The site on this SCP2 domain-containing protein from Euteleostomi poses a problem of mixed chemistry. Leucine, isoleucine and phenylalanine side chains lie among lysines, a histidine and other polar groups, so a binder has to cover nonpolar surface without stranding polar atoms away from water. The binder here is a 67-residue minibinder. All structures, and all gains and losses in binding, come from computation and not from experiment.

Target sequence: MNLQMKIKEKNKASRPTKSNPPDGTAVTVVSASDHASANADGLQSDKIFEEISRCVHKTGDQLVSKVNAVFQWDIMDGGKIVAQWTLDLKTGSGEVYRGASRKPANTMFILSEHDFMELALGKIKPQKAFLIGKVKVKGNLLLSHKLETILKEYMKG

Starting binder: MPSYFFDKDLTEPTIEELEKAVKYFERLYKKYKKEIEGDPDLYKFILELYNAYKERLEEAKKEEAQQ

Predicted structure:
Amino acid sequence: MNLQMKIKEKNKASRPTKSNPPDGTAVTVVSASDHASANADGLQSDKIFEEISRCVHKTGDQLVSKVNAVFQWDIMDGGKIVAQWTLDLKTGSGEVYRGASRKPANTMFILSEHDFMELALGKIKPQKAFLIGKVKVKGNLLLSHKLETILKEYMKG
Amino acid sequence: MPSYFFDKDLTEPTIEELEKAVKYFERLYKKYKKEIEGDPDLYKFILELYNAYKERLEEAKKEEAQQ
């Protein structure tokens, strides 16, 4: 899977985040937010959504044109939501953000952190995950296939 | 959206659940026929899932009839 290859390259490079240019004023607040996220004790799935976010930043106009939909993930652990992410490929040039979708989602995915990472690493195929109930999908299943196909194309290194 | 089917864990589905799954794919195909038929990868993806659920349903019905 292309996502699997992108994750491995990112982890091996081991470079810290591409820094935001320091404006001086906003950077201090962000740097002080240990519990906000970015680096430390976050889920491995967070890194995948951050990579998708970088892809949307670079090619979002094309992604929006081809997909034209809003997607939400509920990431589960122990029966509880431990993270939510939204990919808006319908508005503007696209956006990835934490939390439930602000606009109606066309497709929602509910799956455990473990199963999300197995899908992202290519350890299980999406068709099998759907068939054995590891991924619960609300909405338009066609859009999920379209999204996977397009992310694989646009996230190639 | 014809989506409700995928809120359910189908690891060990009943015949009723398998019938709902098959019906979901039939409605999905009918609603989005032009899009599905116009995209070979999408057609293959949907057909593989539909056939898998249909085969599971047929197997479950045969087992019930033999018991």

In the starting model, the binder's first helix sets Y24 and F25 against target L141, and L28, Y32 and I36 against target L142, while E35 forms a salt bridge with target K146. Its second helix covers target Q127, F130, L131, L141, L142 and H145. Each round alters the template, meaning the best design so far.

The first round combines F6Y, L10I and F45V, and predicted binding is reduced. In the template, binder F45 lies against target Q127, F130, L141 and H145, whereas F6 and L10 only graze the surface. Valine probably cannot span the same area, but the variant has no reliable pose and the three effects cannot be separated.

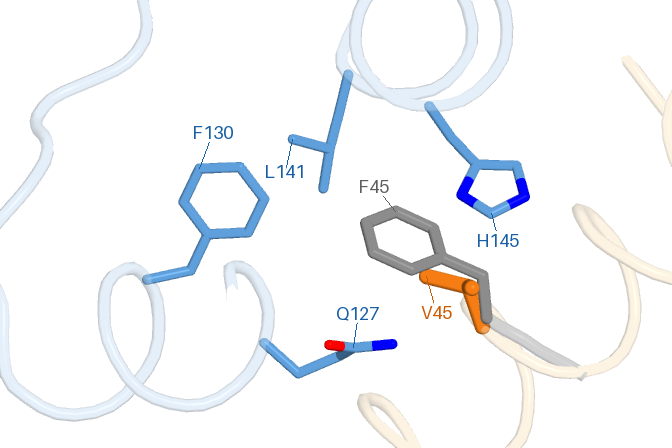
F45V overlaid on the earlier pose near target Q127, F130, L141 and H145, with the old side chain gray, the new one orange and target residues blue. These views use one predicted model apiece and draw its polar contacts as dashes; the description keeps to bonds found in a majority of the models.

D7N, T11D and E35R together give a large predicted loss. Binder D7 and T11 had only marginal contacts, but E35 paired with target K146, and arginine there could turn attraction into repulsion. This remains an inference, since the variant cannot be placed with confidence.

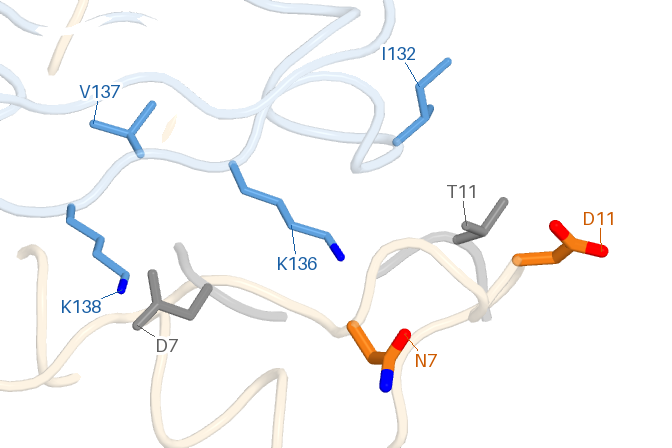
D7N and T11D overlaid on the earlier pose, with target I132, K136, V137 and K138.

With M1E, D9S and I46Y, the modelled interaction gets much stronger, and all three enter the template. Binder position 1 gives up its contact with target G139, and neither E1 nor S9 touches the target consistently. Y46 rests on target L142 as isoleucine did, but offers a broader surface, and binder D41 gains a hydrogen bond to target H145. This round alone cannot apportion the gain.

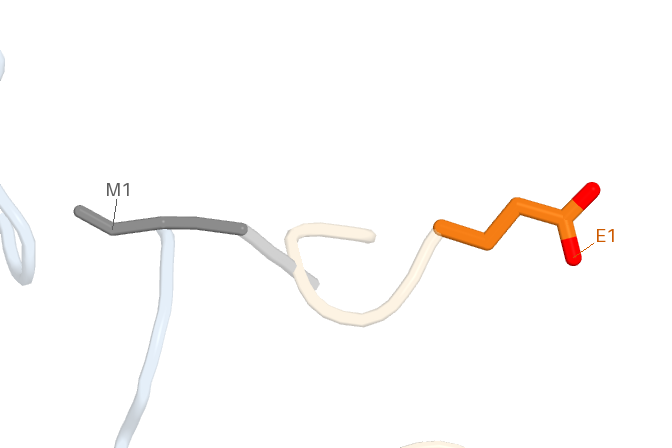
M1E, with the old binder overlaid on the new pose and no target residue close enough to draw.

Y53F is predicted to be beneficial and is carried forward. The tyrosine donated a hydrogen bond to the backbone of target F130, while phenylalanine simply lies against F130 and L131. Binder R56 loses its bond to the target L131 backbone, and binder P13 and D41 settle against target I132 and H145, respectively. The hydroxyl may have cost more to strip of water than its bond repaid.

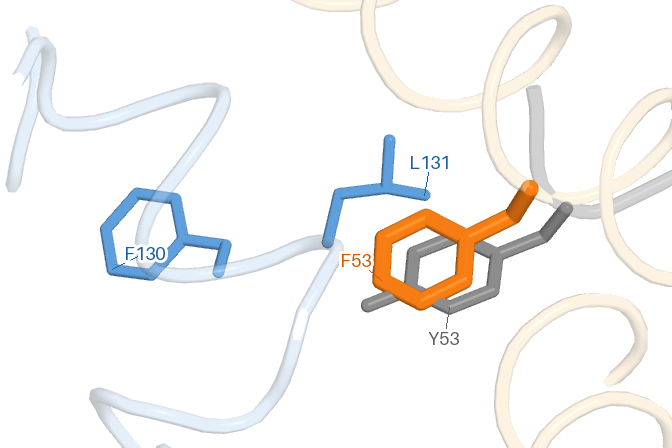
Y53F beside target F130 and L131.

Y4F leaves predicted binding essentially unchanged, so the template keeps tyrosine. Previously at the fringe of the interface, position 4 now touches target V137 and forms a backbone hydrogen bond with it, and binder R56 regains its bond. These additions may be offset by lost contacts between binder P13 and target I132 and between binder F53 and target F130.

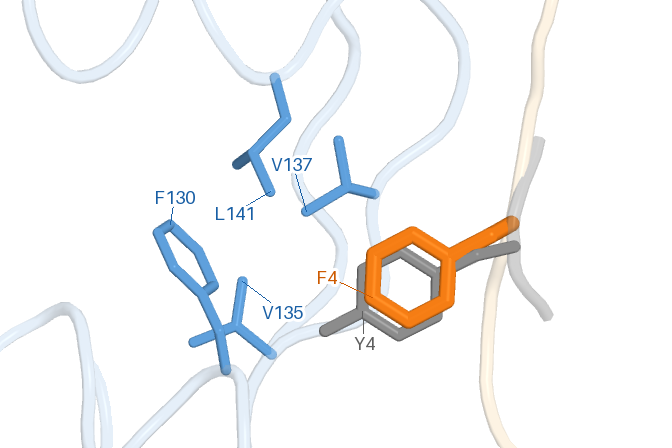
Y4F with target F130, V135, V137 and L141.

The combination of E1A, L42W and F45N is predicted to be strongly deleterious. Binder L42 and F45 had jointly covered target Q127, L141, L142 and H145. The variant adopts a different pose, with W42 on target K128 and I132 and N45 bonded to the I132 backbone, while position 1 remains peripheral. Added bulk beside a new polar group plausibly spoils the original hydrophobic face.

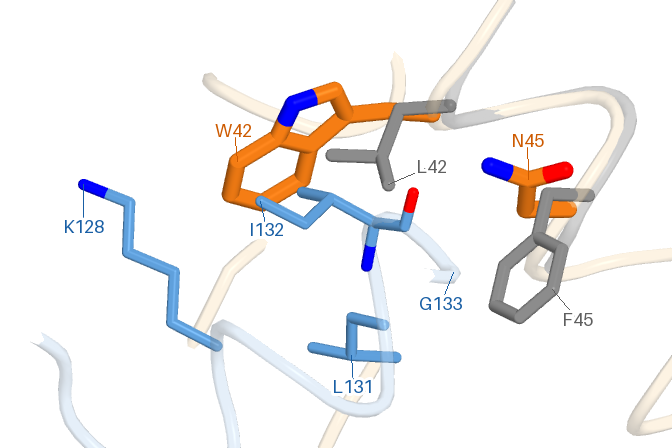
F45N and L42W near target K128, L131, I132 and G133, with the old binder overlaid on the new pose.

After L28R, I36V and D41M, predicted binding is sharply reduced. Binder L28 and I36 both contacted target L142, and D41 hydrogen-bonded to target H145. The changes put a charge in a nonpolar cluster, shorten one of its members and remove a polar partner. Any of these could matter, and no dependable pose emerges to distinguish them.

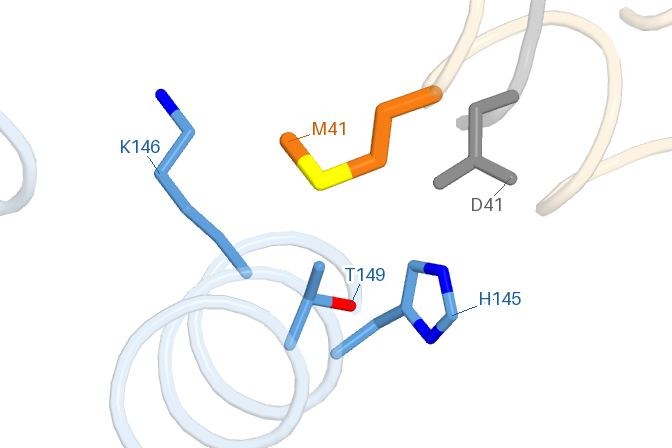
D41M with target H145, K146 and T149.

Y46I, which restores the starting residue, produces a large predicted loss. Both side chains contact target L142, and the variant even adds hydrogen bonds from binder E48 to target Q127 and from binder R56 to the target L131 backbone. The contacts therefore do not explain the result, but the isolated reversal suggests that Y46 contributed to the gain in the third round.

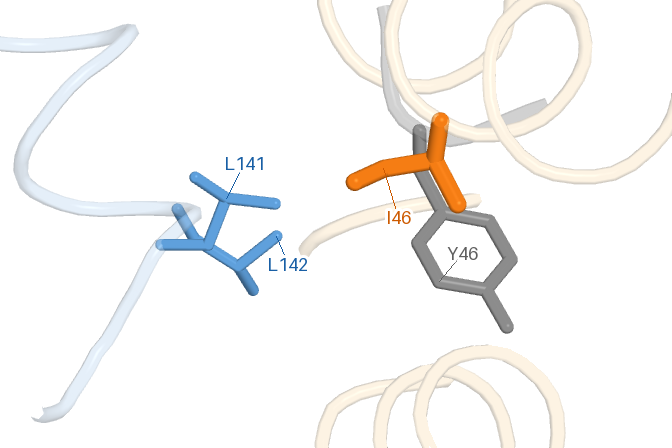
Y46I beside target L141 and L142.

L28I makes the modelled interaction weaker. Leucine reaches target N140 and L142, whereas isoleucine keeps only L142, and a new contact between binder F45 and target L142 does not compensate. Because these isomers are similarly hydrophobic, shape is the likely cause: isoleucine branches closer to the backbone.

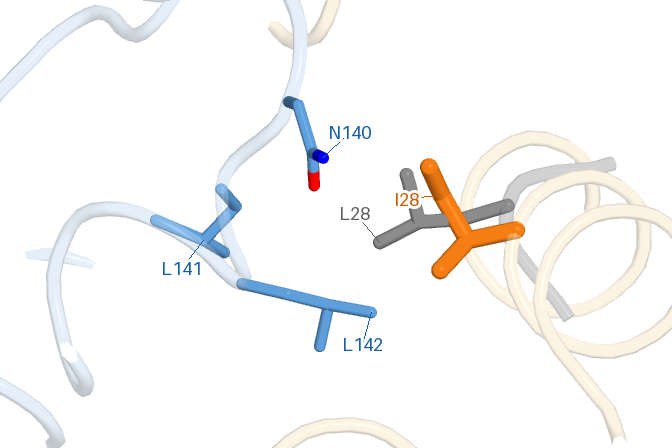
L28I with target N140, L141 and L142.

F45N on its own is predicted to be highly deleterious. The ring's contacts with target Q127, L141 and H145 disappear, and the binder takes another pose, in which N45 bonds to the backbone of target L131. A small amide appears unable to replace a large nonpolar group here, even with binder L42 intact.

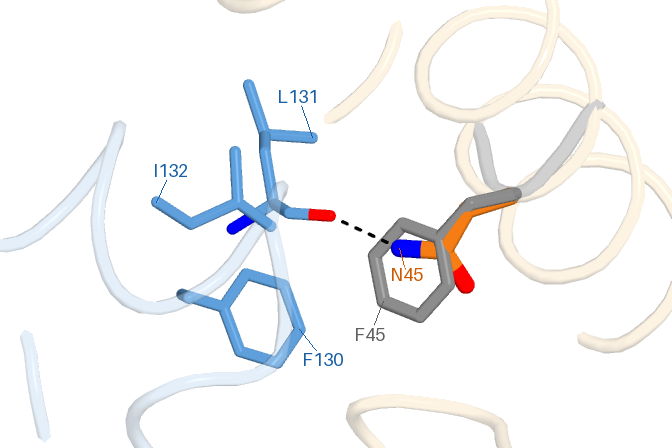
F45N near target F130, L131 and I132, with the old binder overlaid on the new pose.

Introducing E12K, P13E and L28F greatly reduces predicted binding. In the template, binder P13 rests on target I132, E12 brushes it, and L28 fits against target N140 and L142. Phenylalanine may crowd that spot, or the rearranged charges may disturb the loop, but the variant's placement is too uncertain to tell.

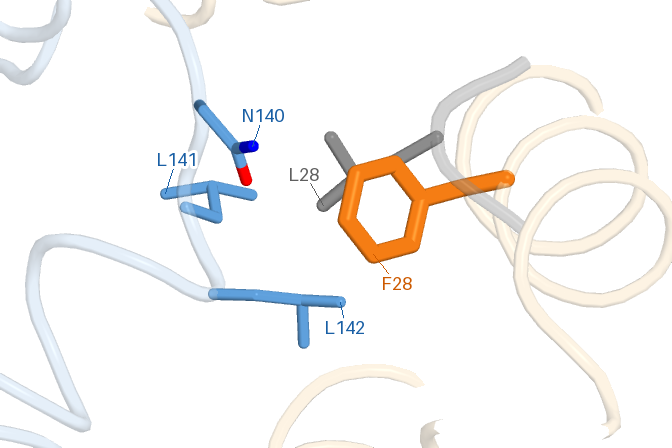
L28F with target N140, L141 and L142.

F53V is predicted to be neutral and is not adopted. Valine loses target F130 and hardly reaches L131, and binder P13 leaves target I132. Meanwhile binder L49 and R56 pick up target L131, and binder F45 picks up target L142. An aromatic ring at position 53 thus seems dispensable, perhaps because its neighbours compensate.

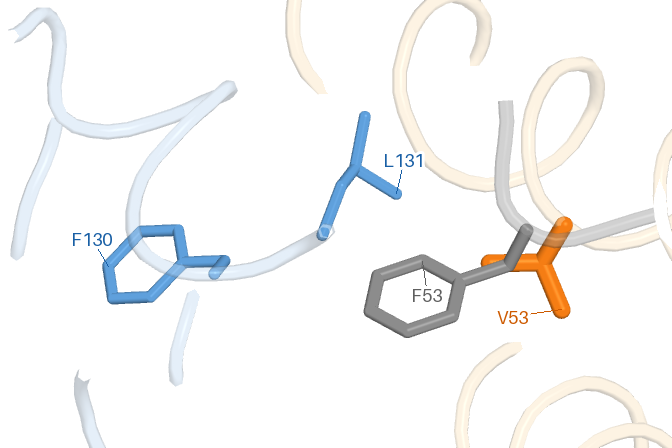
F53V beside target F130 and L131.

A round with F6I, I36Q and L49R ends in a large predicted loss. In the template, binder F6 makes no lasting contact, I36 lies on target L142, and L49 covers target Q127 and F130. Glutamine and arginine would bring an amide and a charge to these largely nonpolar contacts, which may disrupt them. The variant has no trustworthy pose, however, and no single change can be blamed.

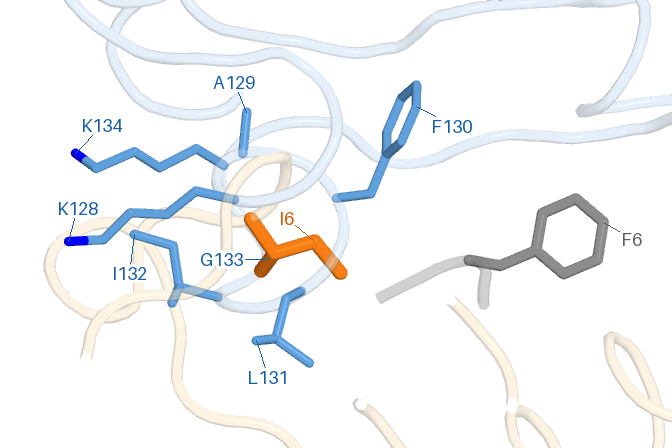
F6I overlaid on the earlier pose, with target K128, A129, F130, L131, I132, G133 and K134.

P13S yields a large predicted gain and joins the template. Proline lay on target I132, while serine makes no lasting contact. The pose shifts, however, and the binder's N-terminal loop engages the target's strand region: Y4 forms a backbone hydrogen bond with target G139, and F5 gains target I110 and V137. Binder Y32, D41 and F45 give up some packing. Removing proline's backbone constraint may let the loop settle there. P13E also removed it, but added a charge and came with two other changes.

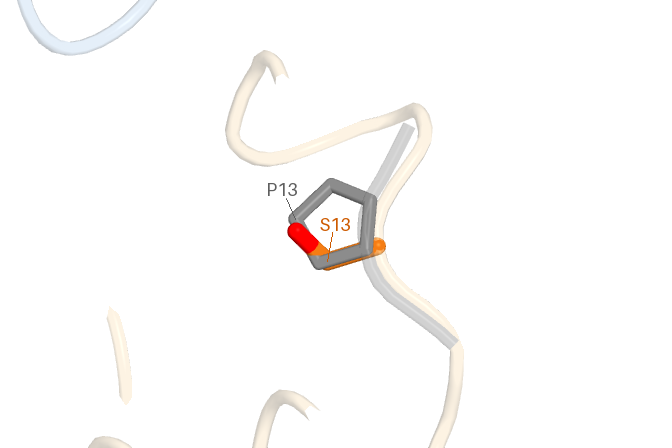
P13S, with the old binder overlaid on the new pose and no target residue within drawing range.

When Y4R, F5L and F6Q are made together, the modelled interaction gets much weaker. Binder R4 lacks the bond to target G139 and sits near the like charges of target K136 and K138. L5 takes over the contacts of binder F6 with target F130, V137 and L141, abandoning I110, while Q6 scarcely touches the target. Repulsion and lost aromatic surface probably both contribute.

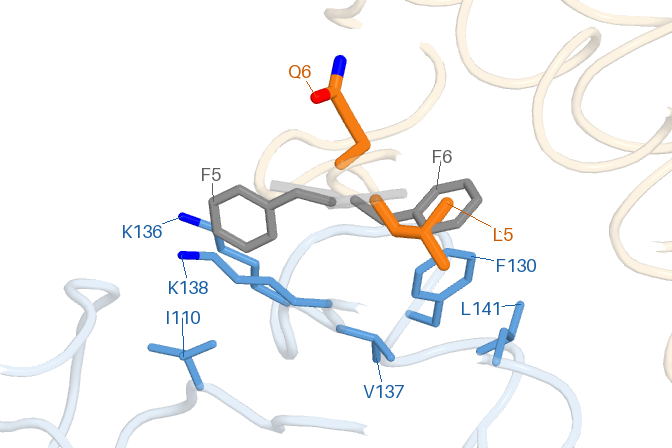
F5L and F6Q with target I110, F130, K136, V137, K138 and L141.

F6Y alone brings a large predicted loss. Binder F6 lies on target F130 and L141 and pairs its backbone with target V137. Tyrosine keeps F130 and the backbone bond but loses L141, and in the shifted pose binder F45 trades target L142 for Q127. The added hydroxyl appears poorly tolerated in this nonpolar recess.

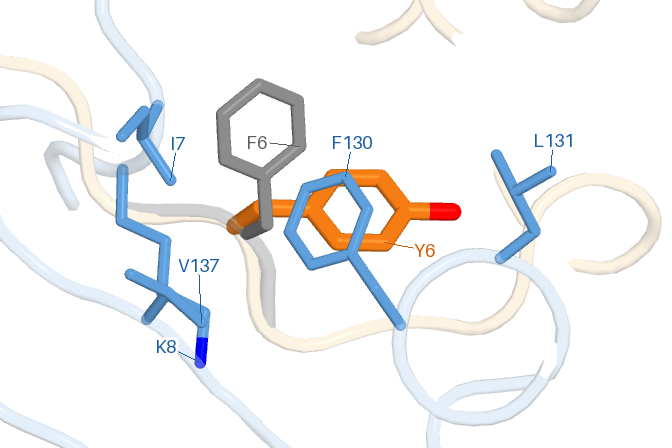
F6Y with target I7, K8, F130, L131 and V137, the old binder overlaid on the new pose.

Y4G, S9I and L42M are jointly predicted to be strongly deleterious. Binder I9 still contacts target I132, and M42 still covers target L142 and H145. G4, however, loses the backbone bond to target G139, and binder F6 loses both its bond to target V137 and its contact with L141. Glycine's flexibility may loosen this segment, although its effect is not isolated.

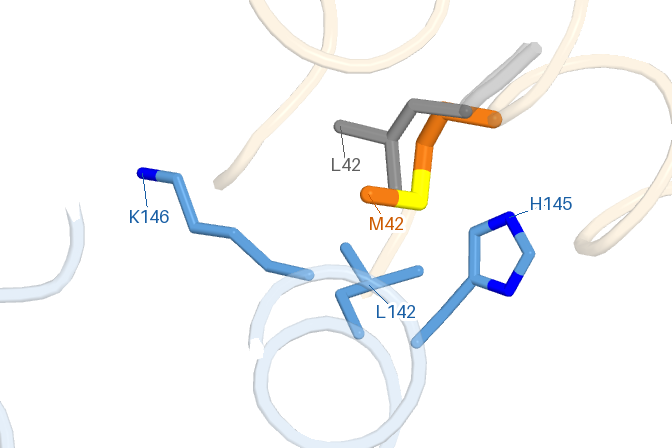
L42M with target L142, H145 and K146.

With E1M, G38S and F45M, predicted binding is reduced. Binder M1 gains contact with target N140, and position 38 stays off the interface. M45 keeps target H145 but exchanges L142 for Q127, while binder D41, Y46 and F5 lose their interactions with target H145, L142 and K136, respectively. Flexible methionine may support this region less well than a ring does, though the other changes could contribute.

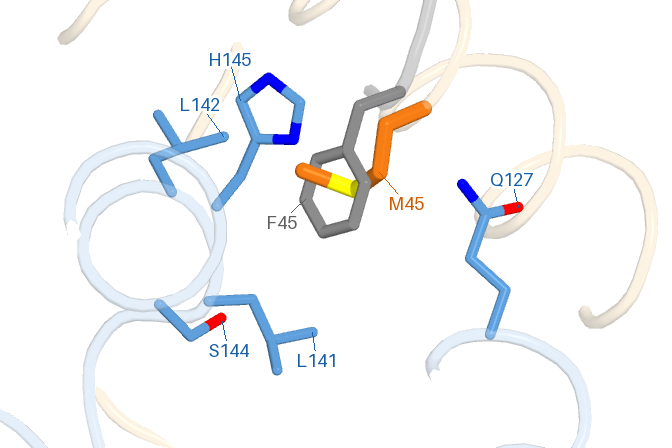
F45M with target Q127, L141, L142, S144 and H145.

The best design overall carries M1E, D9S, P13S, I46Y and Y53F. Its interface is modelled with confidence, and its predicted binding is much improved over the start.

Final binder: EPSYFFDKSLTESTIEELEKAVKYFERLYKKYKKEIEGDPDLYKFYLELYNAFKERLEEAKKEEAQQ

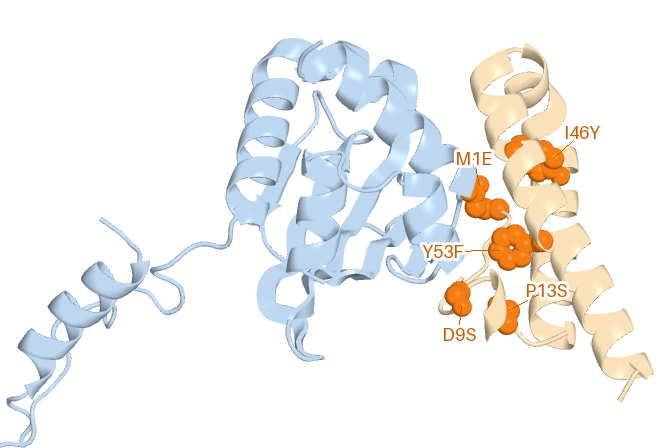
The final complex, with the target pale blue, the binder pale orange and side chains that differ from the start as orange spheres.

The predictions favor a binder that surrounds target L141 and L142 with well-fitted nonpolar groups: Y24 and F25 on the former, and L28, Y32, I36, L42, F45 and Y46 on the latter. Single changes support leucine over isoleucine at binder position 28, phenylalanine over asparagine at 45, and tyrosine over isoleucine at 46. Binder L49 and F53 cover target F130 and L131, and position 53 appears to need no hydroxyl, with valine doing about as well as phenylalanine where tested. At the rim, binder E35 and D41 supply acidic partners for target K146 and H145, although neither is tested alone.

The models also favor an N-terminal loop laid along the target's strand, with backbone hydrogen bonds from binder positions 4 and 6 to target G139 and V137, phenylalanines at 5 and 6, and serine in place of proline at 13. They disfavor polar groups at binder positions 6 and 45 and, on the less direct evidence of combined changes, glycine at position 4 and positive charge facing the target's lysines.